Tuning a nanobody against a DNA ligase BRCT domain

A glutamate juts from a helix on the BRCT domain of DNA ligase from Chlorobium chlorochromatii, right in the middle of the site our nanobody covers. Around it lie glutamines, small hydrophobic side chains and a second glutamate.

The target: QVNRNFEGMSLLFTGTLERYTRQQAAELVVERGGRVVESISKKTSLLVAGRDGGSKLDKAHKLGVRVISEDEFMGMM

The starting nanobody: DVQLVESGGGLVHPGGSLRLSCAASGRTDSIFMTGWFRQAPGKDREFVAAITWALGRTYYADSVQGRFTISRDNDKNSVYLQMNSLKPEDTAVYYCAALVKPEISRVEEDYDYWGRGTQVTVSS

Co-folded model of the target and the binder:
């Protein structure tokens, strides 16, 4: 009975999340129709930035990839 | 690489129970989902049950729903299939399989690593 809020989207996680392990977050995405990617590209839908995840923020900006926080990720679930 | 070893198969009368085990070794930190498939003589291999490793979400084929229970013990890198109320049509070789990419799938072609299988025979 899980919604499909991430249908058609690809998400990348960077840094350390507070509420979930990376593996748990990946399952939450997949359950909601999304895909989890290991590297950023112009096709990446969302970069979810946890603590100390700043190394990929410049690349996200240059590629036009939307950056969200873990709290924003949780609100979109 | 992931290695999978099944155990617990055997011969049982209809209505009986068996518990299958699947022990994973190697790169077990890469496992997203572990599943059981089965193949009866002359038939295609079919999905039975699967469980995700991080959250423990379970999935069952309609034919086994309510009779089989999949579970995991992450400390032992093991997945179990408790099979109750066994029927002759459950007779098959049961295979453990691991999916090491972030996908939820009941499709055998999506699974990356396979065990050798264990025979389950349900007969009078």
């Amino acid at each position: 009975q899980v919604n499909r809020n991430f249908e058609g989207m690809s998400l990348l996680f960077t840094g350390t999340l507070e509420r979930y392990t990376r593996q748990q977050a990946a399952e939450l995405v997949v359950e909601r129709g999304g895909r989890v990617v290991e590297s950023i590209s112009k096709k990446t839908s969302l970069l979810v930035a946890g603590r100390d995840g700043g190394s990929k923020l410049d690349k996200a900006h240059k590629l036009g990839v939307r950056v969200i926080s873990e709290d924003e990720f949780m609100g979109m679930m | 690489d992931v290695q999978l070893v099944e155990s617990g198969g055997g011969l049982v009368h209809p209505g009986g129970s068996l518990r299958l085990s699947c022990a994973a070794s190697g790169r077990t930190d890469s496992i997203f989902m572990t599943g059981w498939f089965r193949q009866a003589p002359g038939k295609d291999r079919e999905f039975v049950a699967a469980i995700t490793w991080a959250l423990g979400r379970t999935y069952y084929a309609d034919s086994v729903q309510g009779r089989f229970t999949i579970s995991r013990d992450n400390d032992k890198n093991s997945v179990y299939l408790q099979m109750n109320s066994l029927k002759p049509e459950d007779t098959a070789v049961y295979y453990c399989a691991a999916l090491v990419k972030p996908e939820i799938s009941r499709v055998e072609e999506d699974y990356d690593y396979w065990g050798r299988g264990t025979q389950v025979t349900v007969s009078s």

Numbering runs sequentially along each chain, without an antibody scheme. Every structure and outcome here is a computer prediction, and none is measured.

The central glutamate is the target's E27. Its helix also presents Q23, Q24, A26, L28, V30 and E31, with V36 on a nearby strand. The nanobody meets this surface with all three of its binding loops, CDR1, CDR2 and CDR3. A script picks mutations in the nanobody, and each candidate is built on the current lead and compared with it. Mutations carry forward only when their candidate takes the lead.

Q: What does L55F/P102R do to the starting design?

A: L55 in CDR2 rests against the target's Q24, E27 and L28, while P102 in CDR3 lies against target V36. Predicted affinity falls. F55 keeps the leucine's contacts and adds target Y20, and R102 reaches target A26 as well as V36. Touching more residues is no guarantee of a better fit, and the contacts do not reveal which mutation is costly.

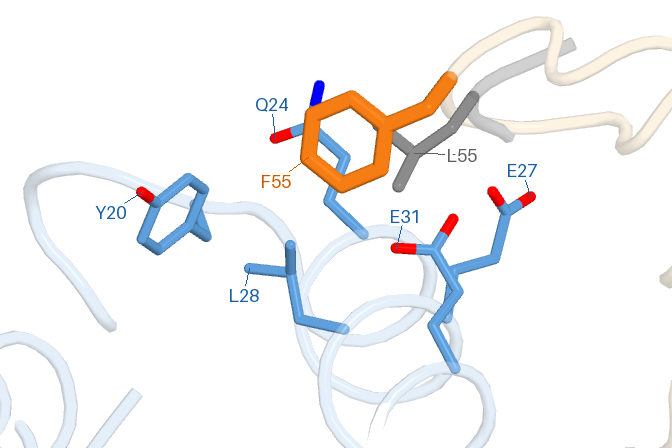
L55F, with the old side chain in gray, the new one in orange, and target Y20, Q24, E27, L28 and E31 in blue. In every panel, a dashed line is a polar contact in that particular model; the text follows the consensus of the predictions, so the two can differ.

Q: How about L55M/R57H/P102L?

A: Alongside L55 and P102, this changes R57 in CDR2, which forms a salt bridge with target E31. The candidate has lower predicted affinity. M55 loses target L28, L102 only grazes target V30 and V36, and the nanobody's F32 leaves target A26. H57 and the nanobody's Y59 hydrogen-bond to E31, but these probably do not make up for the lost charge pair and looser packing.

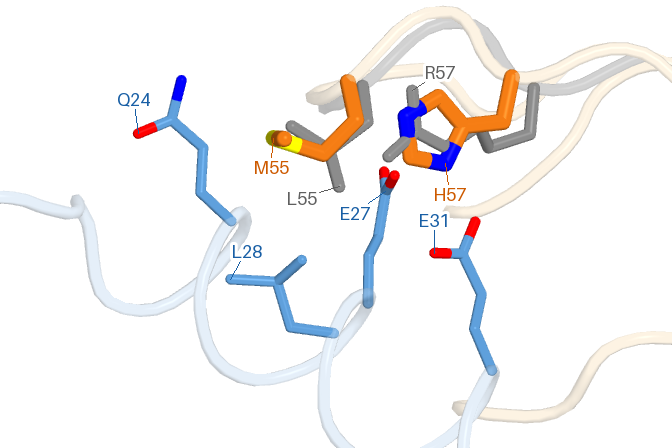
L55M and R57H beside target Q24, E27, L28 and E31.

Q: What happens with T52H/W53Y?

A: In CDR2, T52 sits against target E27 and hydrogen-bonds to it, while W53 just brushes it. Predicted affinity falls sharply. The model cannot place this nanobody reliably, so there are no new contacts to read. Histidine may be too bulky for the threonine's spot, though the pair cannot be separated here.

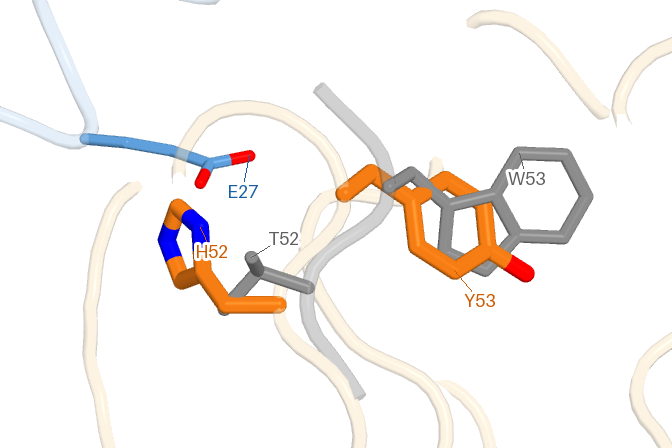
T52H and W53Y near target E27, overlaid on the earlier design's pose.

Q: And T52N alone?

A: This replaces the same threonine, whose hydroxyl is a natural partner for target E27. Again predicted affinity falls a long way, and the binding pose is uncertain. Asparagine can donate hydrogen bonds too, so polarity alone seems insufficient. The position probably depends on threonine's particular reach and compact shape.

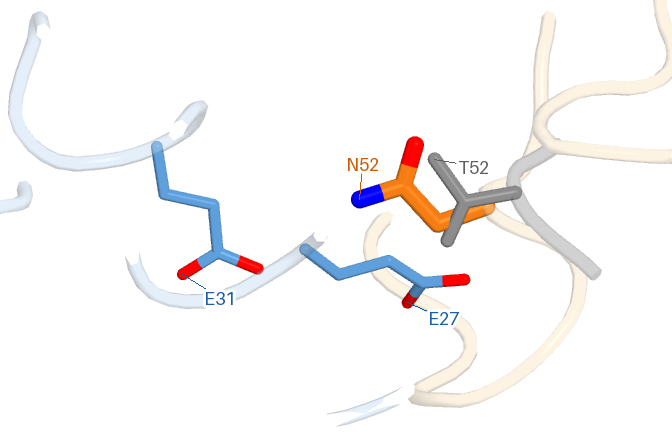
T52N with target E27 and E31.

Q: What comes of A54T?

A: A54 in CDR2 nestles among target Q23, Q24 and E27, and its backbone hydrogen-bonds to E27. The result is a steep fall in predicted affinity, with no trustworthy pose. A likely explanation is that a space suited to a methyl group cannot take a branched side chain without pushing the loop away.

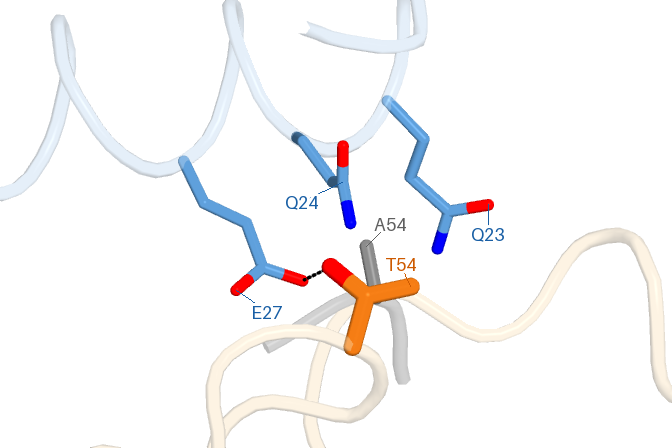
A54T among target Q23, Q24 and E27.

Q: What is the effect of R57V?

A: R57 lies against target E31 and pairs with its negative charge. With valine there, predicted affinity falls. V57 still touches E31, but the salt bridge is gone. Since nothing else is mutated, this is good evidence that the long, positive side chain contributes more than simple contact.

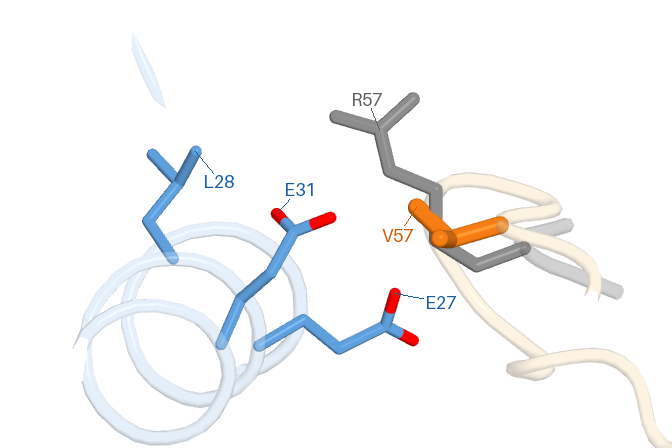
R57V facing target E27, L28 and E31.

Q: How does F32Y/R57F fare?

A: F32 in CDR1 covers target A26, E27 and V30, and R57 is the partner of target E31. Predicted affinity comes out below the current lead's. Y32 gives up A26. F57 spreads over target E27, L28 and E31, and the nanobody's Y59 gains a hydrogen bond to E31. The missing salt bridge probably matters again, and the tyrosine hydroxyl may also suit this greasy patch poorly.

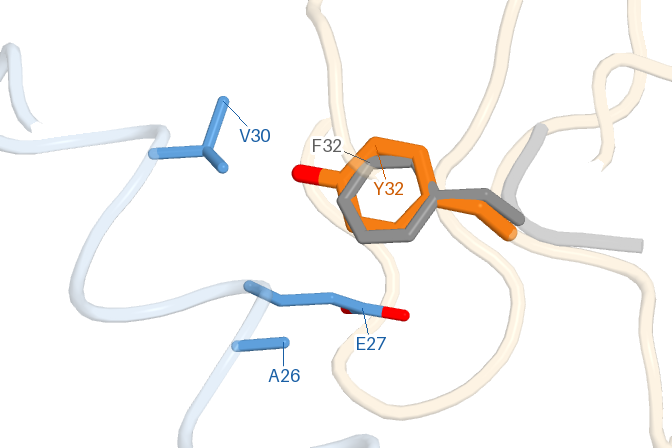
F32Y next to target A26, E27 and V30.

Q: What about S30D/M33Y/S105R?

A: S30 and M33 in CDR1 and S105 in CDR3 make no lasting contact with the target. Together, the mutations bring a fall in predicted affinity. The new side chains also stay clear, but the nanobody's I31 gains a backbone hydrogen bond to target Q23 while its I104 loses touch with target E31. That suggests the loops shift, with no single mutation clearly responsible.

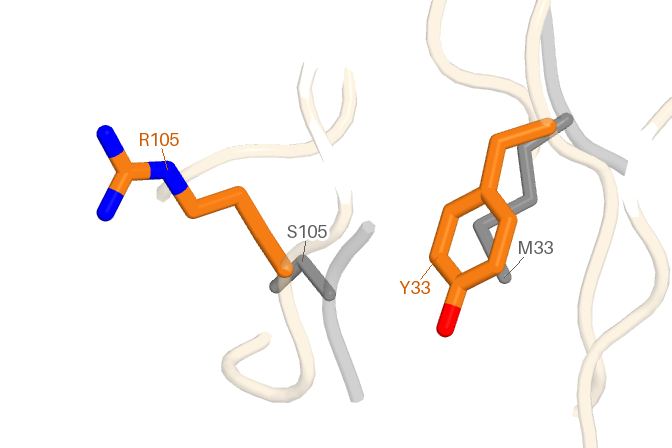
M33Y and S105R, with no target residue close enough to draw.

Q: Where does A54S leave things?

A: This adds a hydroxyl to the alanine tucked against target Q23, Q24 and E27. Predicted affinity falls, though less than with threonine. S54 keeps the backbone hydrogen bond and adds a side-chain one to E27, but no longer packs against that residue. The snug methyl group seems to be worth more than the extra polar bond.

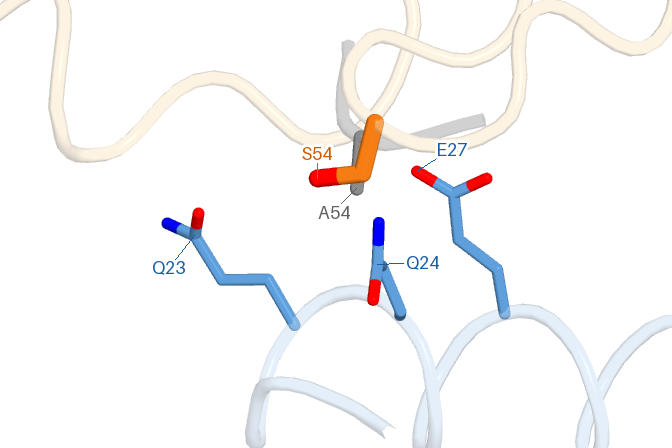
A54S among target Q23, Q24 and E27.

Q: What does W53R do?

A: W53 in CDR2 has only a glancing contact with target E27. Predicted affinity rises, and this candidate becomes the current lead. R53 touches E27 just as lightly, so the contacts do not explain the gain. A positive charge near the target's glutamates could help at a distance, even without a salt bridge.

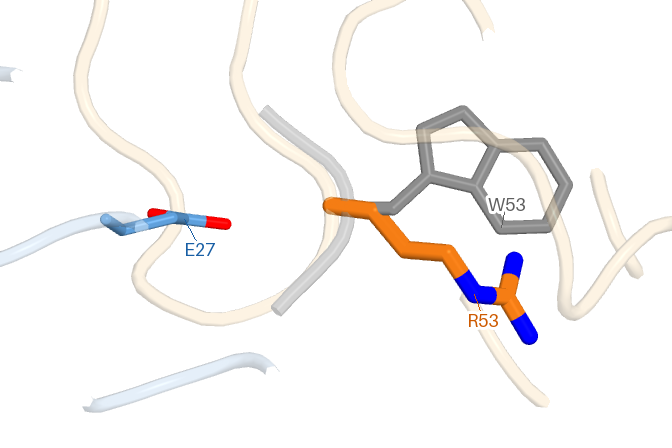
W53R near target E27.

Q: And V107L?

A: V107 in CDR3 has no regular contact with the target. Predicted affinity is essentially unchanged, so the lead keeps its valine. L107 also stays off the target, and a modest swap between hydrophobic residues away from the interface probably has little to act on.

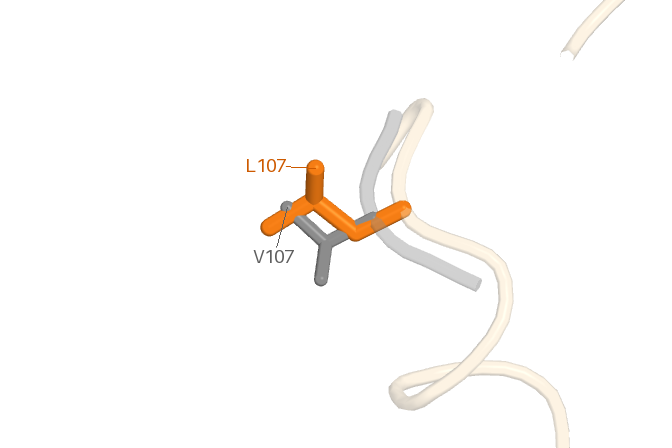
V107L, with no target residue within drawing range.

Q: What follows from Y59H/P102A/E103L?

A: In the lead, Y59 in CDR2 has no stable target contact, P102 lies against target V36, and E103 in CDR3 skims target V30. The trio raises predicted affinity and joins W53R in the current lead. H59 stays off the target, A102 grazes V30 and V36, and L103 grazes V30. These faint contacts offer no explanation. Removing a negative charge near an acidic helix might help, but no mutation can be credited individually.

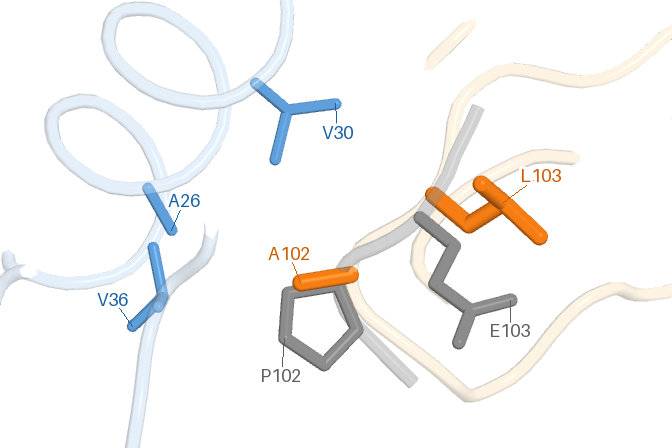
P102A and E103L with target A26, V30 and V36.

Q: How does F32V play out?

A: The ring of F32 lies across target A26, E27 and V30. Swapping it for valine makes predicted affinity fall heavily. V32 loses A26 and V30 and hardly reaches E27. Valine is hydrophobic too, but it appears far too short to cover this face of the helix.

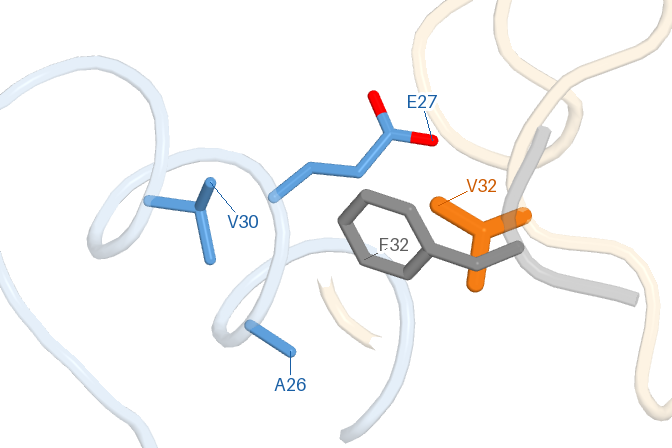
F32V opposite target A26, E27 and V30.

Q: What happens with T34S/L99I?

A: Neither T34 in CDR1 nor L99 in CDR3 keeps up any contact with the target. Predicted affinity rises, and both mutations are carried into the current lead. S34 and I99 do not engage the target either. Any benefit is presumably indirect, perhaps through how the loops are supported, and it could come from either or both.

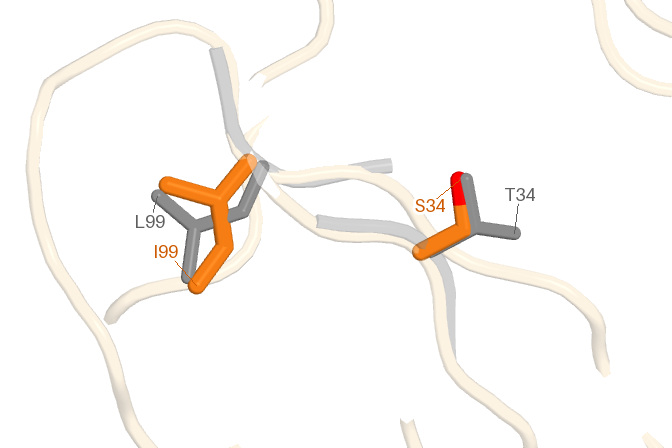
T34S and L99I, with no target residue near enough to show.

Q: What about R57H/A102L/I104Y?

A: R57 holds the salt bridge to target E31, A102 lightly touches target V30 and V36, and I104 in CDR3 sits against target V30 and E31. There is a large fall in predicted affinity. H57 offers a hydrogen bond in place of the bridge, L102 remains marginal, and Y104 keeps only V30. The nanobody's F32 also slips off target A26. Weakening the hold on E31 from both CDR2 and CDR3 may be much of the problem.

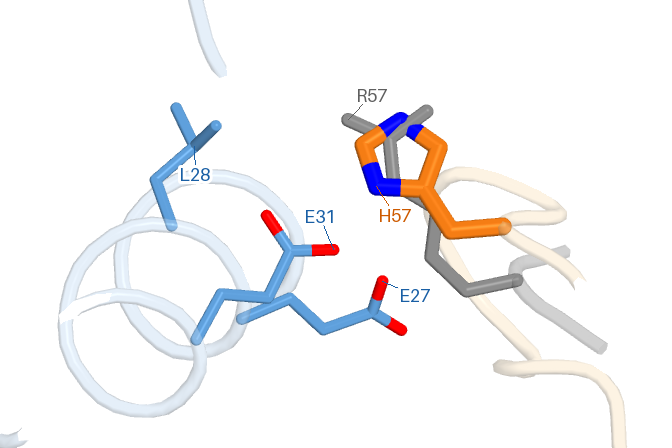
R57H beside target E27, L28 and E31.

Q: What is the result of R53L/L55S?

A: In the current lead, R53 makes a backbone hydrogen bond to target E27. So does L55, which also rests on target Q24, E27 and L28. Predicted affinity falls steeply, and the model finds no dependable pose. Leucine removes the charge at 53 and serine removes most of the hydrophobic side chain at 55, so either could unsettle the loop around E27.

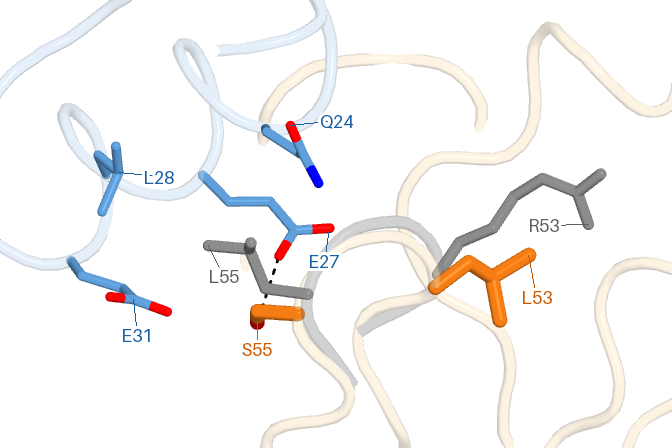
R53L and L55S with target Q24, E27, L28 and E31.

Q: How does F32L/R57Y/L103V compare?

A: F32 spans target A26, E27 and V30, R57 pairs with target E31, and L103 brushes V30. Predicted affinity lands far below the lead's. L32 retains only E27, Y57 touches target V2 and E31 without a salt bridge, and V103 drifts out of contact. The nanobody's H59 gains a hydrogen bond to E31, while its A54 stops packing against E27. Losing the ring at 32 and the charge at 57 likely costs most, as each loss also hurts on its own.

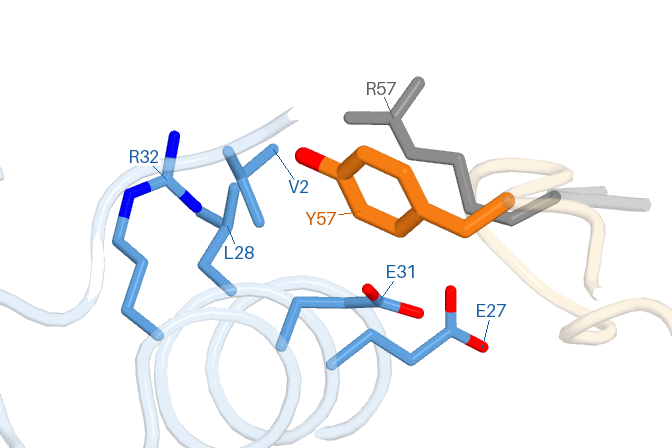
R57Y with target V2, E27, L28, E31 and R32.

The best design overall carries T34S/W53R/Y59H/L99I/P102A/E103L. Its predicted affinity is far above that of the start, and its interface is modelled with confidence.

Its sequence: DVQLVESGGGLVHPGGSLRLSCAASGRTDSIFMSGWFRQAPGKDREFVAAITRALGRTHYADSVQGRFTISRDNDKNSVYLQMNSLKPEDTAVYYCAAIVKALISRVEEDYDYWGRGTQVTVSS

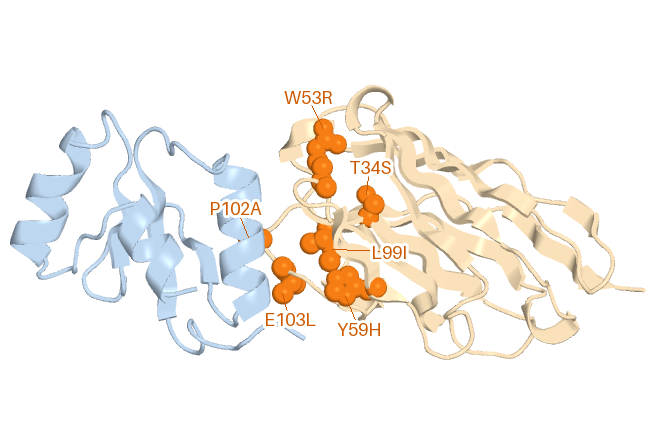
The whole final complex, with the target in pale blue, the nanobody in pale orange and the side chains that differ from the start as orange spheres.

So what does this target want? The predictions favor a CDR2 fitted closely around target E27, with a hydrogen bond from T52 and backbone hydrogen bonds from positions 53 to 55. That means a compact threonine at 52, a tiny alanine at 54 and, on less direct evidence, a hydrophobic leucine at 55 reaching target L28. Arginine is preferred to tryptophan at 53, and another arginine at 57 pairs with target E31. From the other loops, the predictions favor a phenylalanine ring at 32 over target A26 and V30, and a branched hydrophobic residue, isoleucine, at 104 against target V30 and E31, though 104 is never varied alone.

They disfavor replacing T52, enlarging A54, shrinking F32 or trading the charge of R57 for extra packing or a neutral hydrogen bond. The predicted gains all come from changes at the rim of the interface or behind it, with that core left in place.